# Minibinder design against a PqqD family chaperone from Vallitalea

The site on this PqqD family peptide modification chaperone from Vallitalea asks a binder to handle several kinds of chemistry at once. An exposed strand edge offers backbone hydrogen bonds, leucines and an isoleucine form a nonpolar surface beside it, and tyrosines and acidic side chains line the margins. All structures described here were computed rather than measured, as was the verdict on whether each change strengthened, weakened or maintained binding.

Target sequence: MDKNLVPEVKTINWKGEGDYAVVNNNFEKLLLNKSVKLVLELINGINTIDDINNILINEYKDTDEPHYIEEIVEESIQLLIDNNIINMKEDEIDGWLQYE

Starting binder: SRPPSPEELEAAELRRQLREAKVRRTVFPDDGPASDAEIRRVIRENEEEIRELDERYREVLARLRALEAQ

The two are predicted to dock like this:
């Protein structure tokens, strides 16, 4: 996953449930676990994946290794893409070609 | 470099399981109060799962430190 990519939320209908997030999607609700919610909170259309990594690495530097944080972020981003919650801001030409 | 010890392998597997438990989604039908109660139940179960894995992980790390001190 290219860490210079900038994710952005496609759907704004999510809300917190304690440390978890609930997303309404058509006929179902998705419960997103704590680490996914932490990543989702940092997706603002400005932060790169590397920015999100660095924010969380710094926040959890006393409890978790940087490589572990990066794995969580990558897996959380992929989960959010797979569930149509986010996409990547790309050059419009590149995004159009991938769509096809 | 030497191959990882059984304790190192166990720690790596517990870290993997913790990651999977923390990076998870669960799907519920959108049927109001019934799904809300089920969501709260799943949250409690997930928190217990994470707590148990974290405790086991900390125990394995303690064993690794003890073996290193020998």

The 70-residue binder laid a short strand against target residues K29 to N33. Its first helix faced the target helix bearing Y68, I72 and E75, and its second covered target Y20 and L31. Each variant made replacements in the working design, the best binder up to that point, and was compared with it.

## 1. R40N and I43V

Making R40N and I43V in the second helix left the ranking about the same. Binder position 40 had no steady contact with the target as either residue. At 43, the smaller valine still rested against target Y20 and L31, so the site apparently tolerated a slightly shorter branched side chain. The starting binder remained the working design.

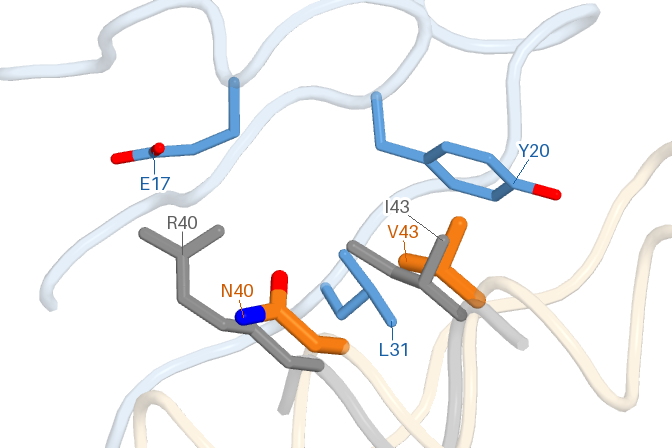
I43V and R40N near target E17, Y20 and L31, with old side chains in gray, new ones in orange and target residues in blue. Throughout, dashed lines are the polar contacts of just the one model drawn; the text counts only contacts that most of the models share.

## 2. D30N and E47R

The variant carrying D30N and E47R ranked higher. In the loop after the binder's strand, D30 had lain against target E28 and K29. N30 kept those contacts, hydrogen-bonded to the backbone of target N25, and met target F27 through both packing and a backbone hydrogen bond. In the second helix, R47 still touched target Y20 but lacked the hydrogen bond E47 had made.

Both replacements removed negative charge near an acidic surface, which may have helped, though their contributions were not separated. Both entered the working design.

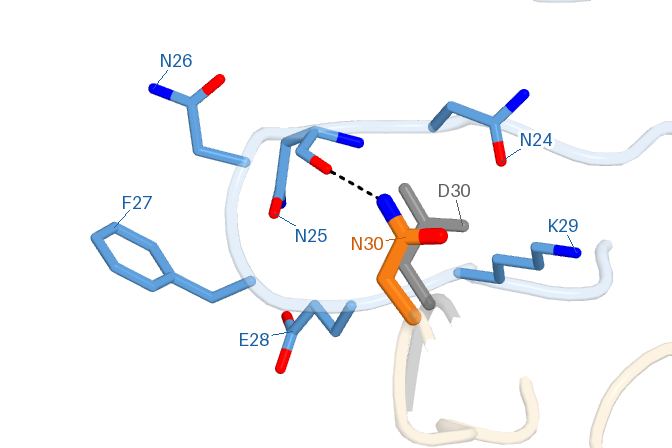
D30N beside target N25, F27, E28 and K29.

## 3. K22R and N30F

Together, K22R and N30F were predicted to destabilize the complex. At the end of the first helix, binder position 22 exchanged a backbone hydrogen bond with target S35 for a hydrogen bond to target Y68. F30 held none of the asparagine's loop contacts, although binder D31 gained a salt bridge with target K29. A phenyl ring cannot stand in for an amide's hydrogen bonds, a plausible cause, but K22R may also have contributed. Neither was kept.

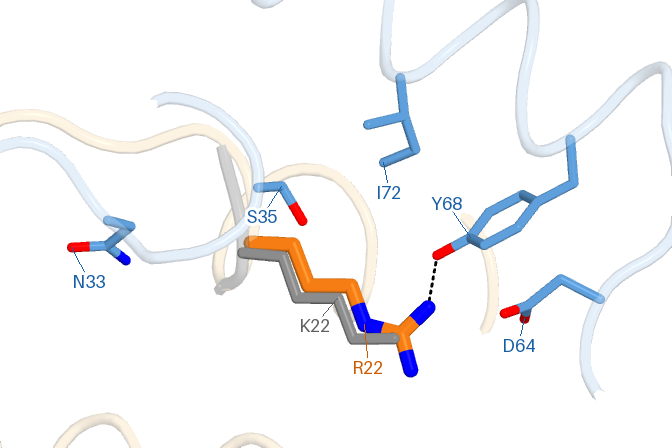
K22R with target N33, S35, Y68 and I72.

## 4. I43F

I43F ranked far lower and was dropped. In the working design, the binder's isoleucine had fitted against target E17, Y20 and L31. With phenylalanine, the binder could not be placed with confidence, so there were no reliable new contacts to compare. Since valine had been tolerated here, the rigid ring was probably too bulky for the space.

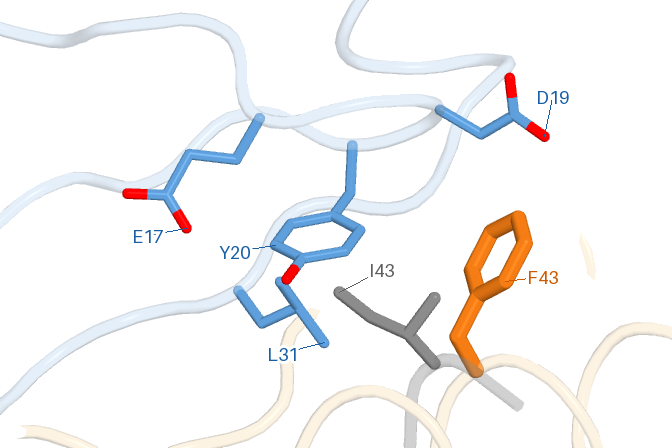
I43F among target E17, D19, Y20 and L31.

## 5. T26I and R47W

Combining T26I with R47W lowered the ranking. The binder adopted a different pose, in which strand residue 26 made its backbone hydrogen bond with target K29 instead of L31, and its new side chain leaned on L31. W47 only grazed target Y20, where arginine had packed. The altered strand pairing may have been the cost, but either replacement could have caused it. The working design was unchanged.

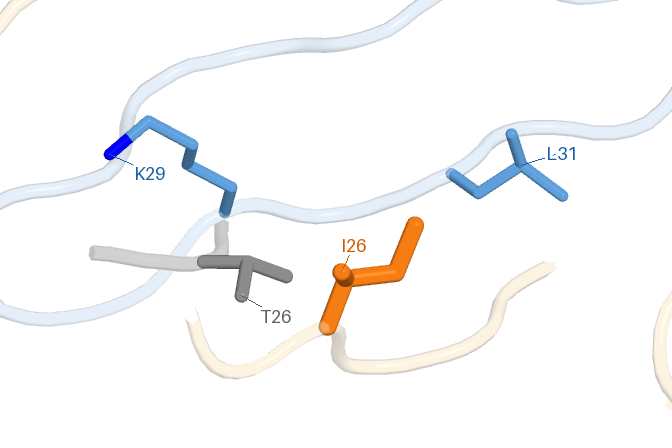
T26I near target K29 and L31, with the old binder superimposed on the new pose.

## 6. R25Y

On its own, R25Y was predicted to destabilize the complex. Arginine at this binder strand position had touched target L79 and N83. Tyrosine kept both and reached target L30, while binder V23 lost contact with target V36. The ring may have displaced the neighboring loop, although the contacts did not clearly explain the result. Arginine stayed.

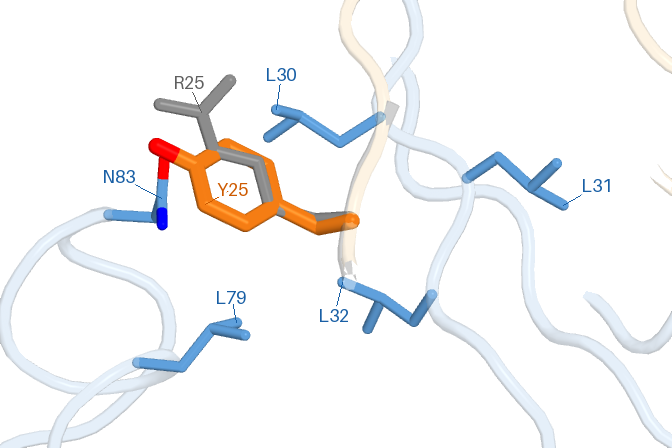
R25Y with target L30, L32, L79 and N83.

## 7. R15K and R19K

Two replacements in the first helix, R15K and R19K, produced a variant that ranked higher. Like the arginine before it, binder K15 lay against target Y68, and it added a backbone hydrogen bond to that residue and a salt bridge with target D64. Binder K19 no longer packed against target E71, but retained salt bridges with E71 and E75 and contact with Y68 and I72.

Lysine preserves the positive charge on a slimmer side chain, which may have settled more easily against this acidic helix. The pair was carried forward.

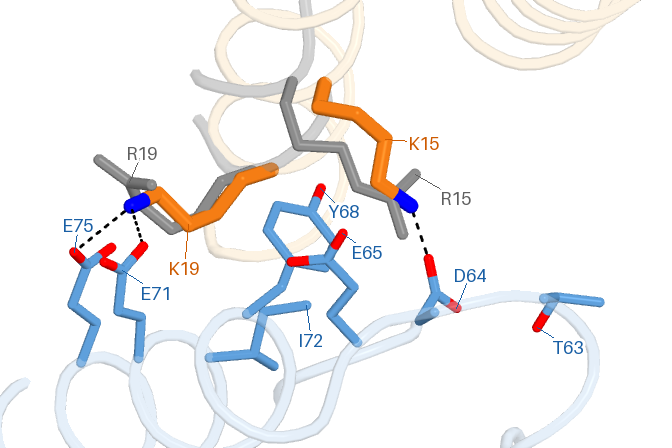
R15K and R19K facing target D64, Y68, E71, I72 and E75.

## 8. R25V

R25V was predicted to stabilize the complex and joined the working design. The binder's arginine had touched target L79 and hydrogen-bonded to N83. Valine gave up that bond and nestled among target L30, L32 and L79. A few contacts elsewhere lapsed, including binder V23 with target V36.

Valine favors strand geometry and is compact enough for a leucine-lined hollow. Given the tyrosine result, shape probably mattered as well as nonpolar character.

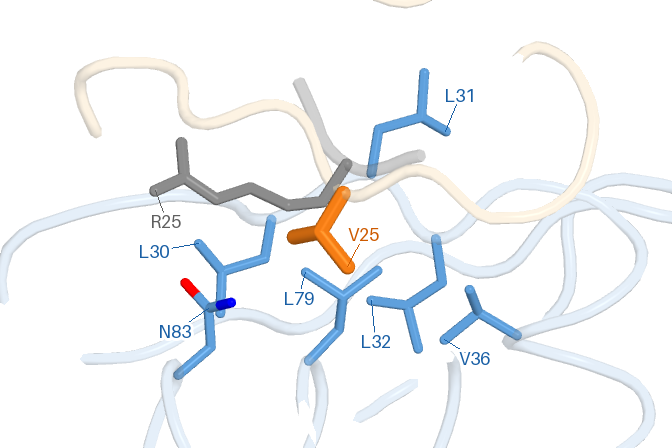
R25V among target L30, L32, L79 and N83.

## 9. K19R and L61Q

With K19R and L61Q, the ranking held about level. Binder R19 kept target Y68, I72 and the salt bridge with E71, but lost E75. Position 61, far along the second helix, made no lasting target contact as leucine or glutamine. The variant was not adopted.

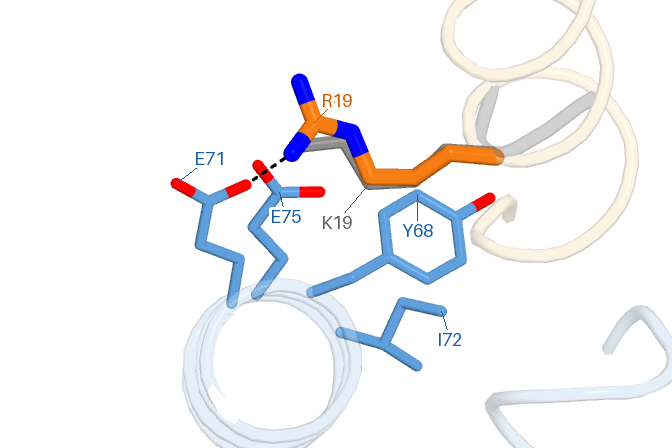
K19R against target Y68, E71, I72 and E75.

## 10. K19R and A37E

Pairing K19R with A37E also left predicted stability essentially unchanged, and the working design stood. This time binder R19 formed salt bridges with both target E71 and E75, while binder K15 lost its backbone hydrogen bond to target Y68. Neither alanine nor glutamate at 37 steadily engaged the target, which likely explains why the added charge was tolerated.

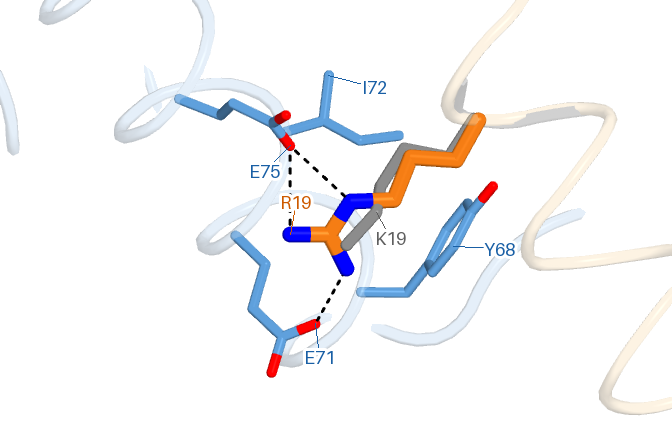
K19R beside target E71 and E75, with Y68 and I72 also drawn.

## 11. F28Q and I39F

The F28Q and I39F variant ranked lower and was set aside. On the binder's strand, Q28 kept the backbone hydrogen bond with target K29 but no longer covered target L31. In the second helix, F39 added target L30 to the isoleucine's contacts with V22, K29 and L31, while binder V42 lost L31. Poorer nonpolar cover of that leucine was a possible cause, whether from the polar glutamine, the larger ring or both.

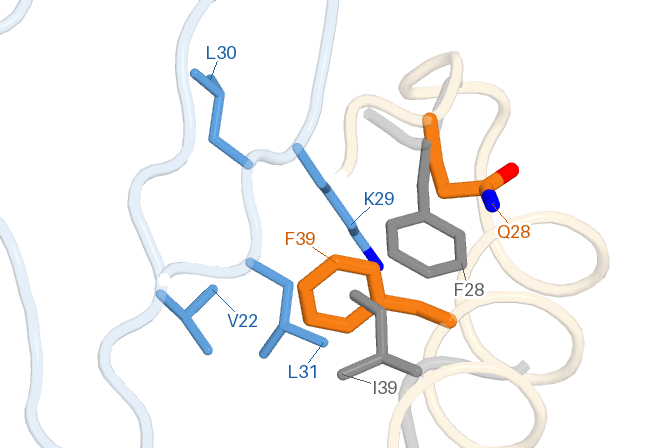
F28Q and I39F around target V22, K29, L30 and L31.

## 12. K19R

K19R alone ranked about the same, so lysine stayed. The binder's arginine stopped packing against target E75 but preserved the salt bridges with E71 and E75 and the contacts with Y68 and I72. Either long, positive side chain evidently served. This suggested that variant 7 owed more to R15K, although that replacement was never tested alone.

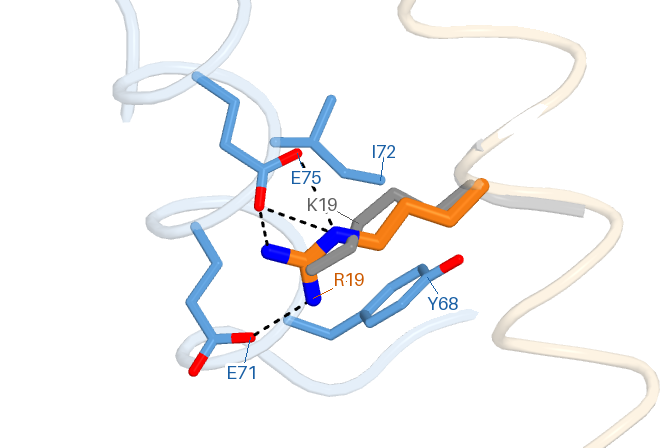
K19R with target Y68, E71, I72 and E75.

## 13. F28M

Predicted stability was little affected by F28M. Methionine maintained the binder's backbone hydrogen bond with target K29 and its cover of L31, and also packed against K29. Binder N30 lost its contacts with target N25 and F27 without an evident net penalty. A flexible nonpolar chain thus seemed able to do the ring's job, but the working design retained phenylalanine.

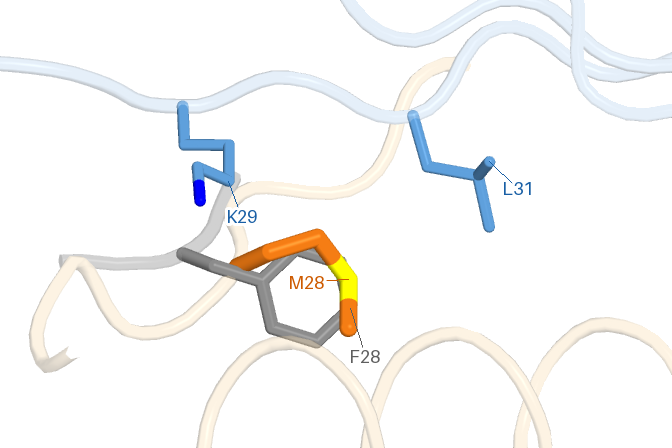
F28M beside target K29 and L31.

## 14. V23D

V23D was predicted to destabilize the complex greatly. In the loop before the binder's strand, valine had sat against target I72 and E75. Aspartate lost that packing and brought a negative charge close to E75, and binder K15 lost its hydrogen bond to target Y68. Charge repulsion combined with the loss of nonpolar contact probably accounted for the large drop. Valine was retained.

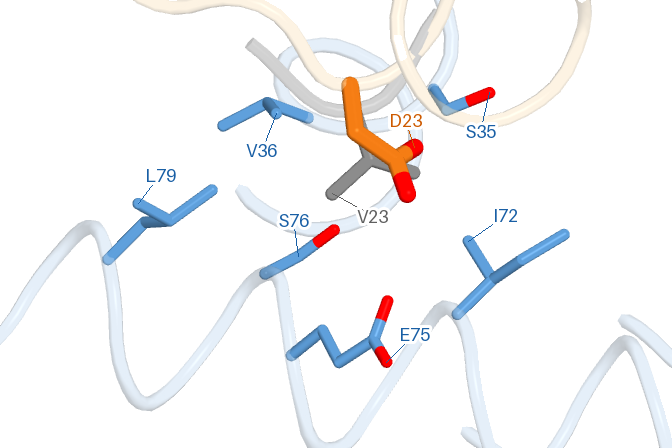
V23D near target V36, I72, E75 and S76.

## 15. K15R and V25P

Introducing K15R and V25P gave a lower ranking, and neither was kept. Binder R15 stayed against target Y68 and formed salt bridges with E65 and E71, but lost the hydrogen bond to Y68. P25 touched target L30 and L79 but not L32. Just before it, binder K22 and R24 lost their backbone hydrogen bonds with target S35 and N33. Proline's constrained backbone may have distorted the entry to the strand, though the return to arginine could have shared the blame.

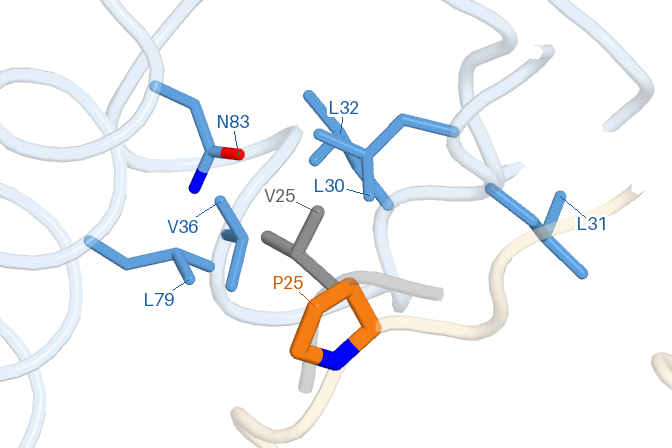
V25P among target L30, L32, V36 and L79.

## 16. K19R and F28Y

K19R with F28Y made no appreciable difference to the ranking and was not carried forward. Binder R19 again bridged to target E71 and E75. Binder Y28 reproduced the phenylalanine's backbone hydrogen bond with target K29 and its packing on L31, so the extra hydroxyl appeared to be accommodated.

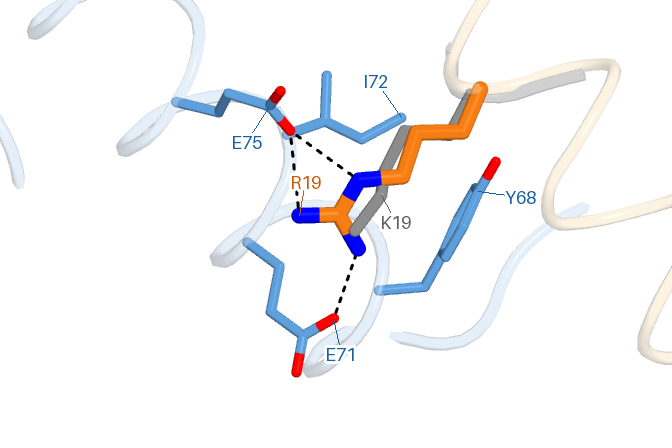
K19R near target Y68, E71, I72 and E75.

## The final design

The best design overall was variant 8, carrying R15K, R19K, R25V, D30N and E47R. It ranked far higher than the starting binder, and its interface was predicted with confidence. In the final model, binder R47 formed a salt bridge with target D19.

Final binder: SRPPSPEELEAAELKRQLKEAKVRVTVFPNDGPASDAEIRRVIRENREEIRELDERYREVLARLRALEAQ

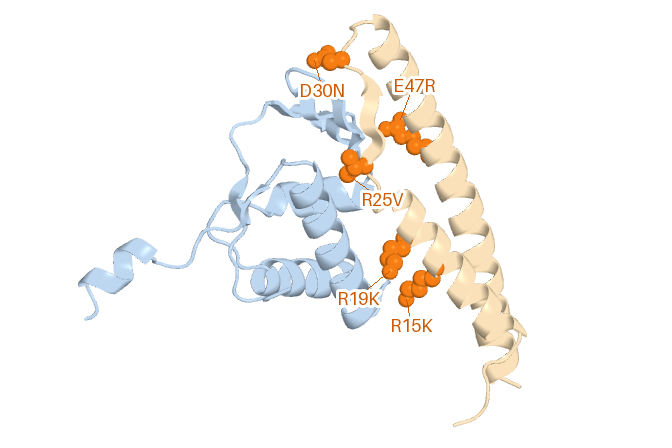
The whole final complex, with the target in pale blue, the binder in pale orange and side chains that differ from the start as orange spheres.

## What this target wants from a binder

The predictions favored a binder whose residues 24, 26 and 28 paired through their backbones with target N33, L31 and K29. Around that pairing, they favored compact nonpolar side chains: valine at binder 23 against target I72, valine at 25 among target L30, L32 and L79, and isoleucine or valine at 43 against target Y20 and L31. Binder I39, V42 and phenylalanine, methionine or tyrosine at 28 completed the cover of target L31.

At the acidic margins, the preferred design had lysine at binder 15, lysine or equally arginine at 19, neutral asparagine at 30 and arginine at 47. The evidence for 15, 30 and 47 came only from paired replacements.

The predictions argued most strongly against a negative charge at binder 23 and a bulky ring at 43, and also against tyrosine at 25. Less certainly, they disfavored proline at 25, phenylalanine at 30, and replacements that shifted the strand pairing or reduced the cover of target L31.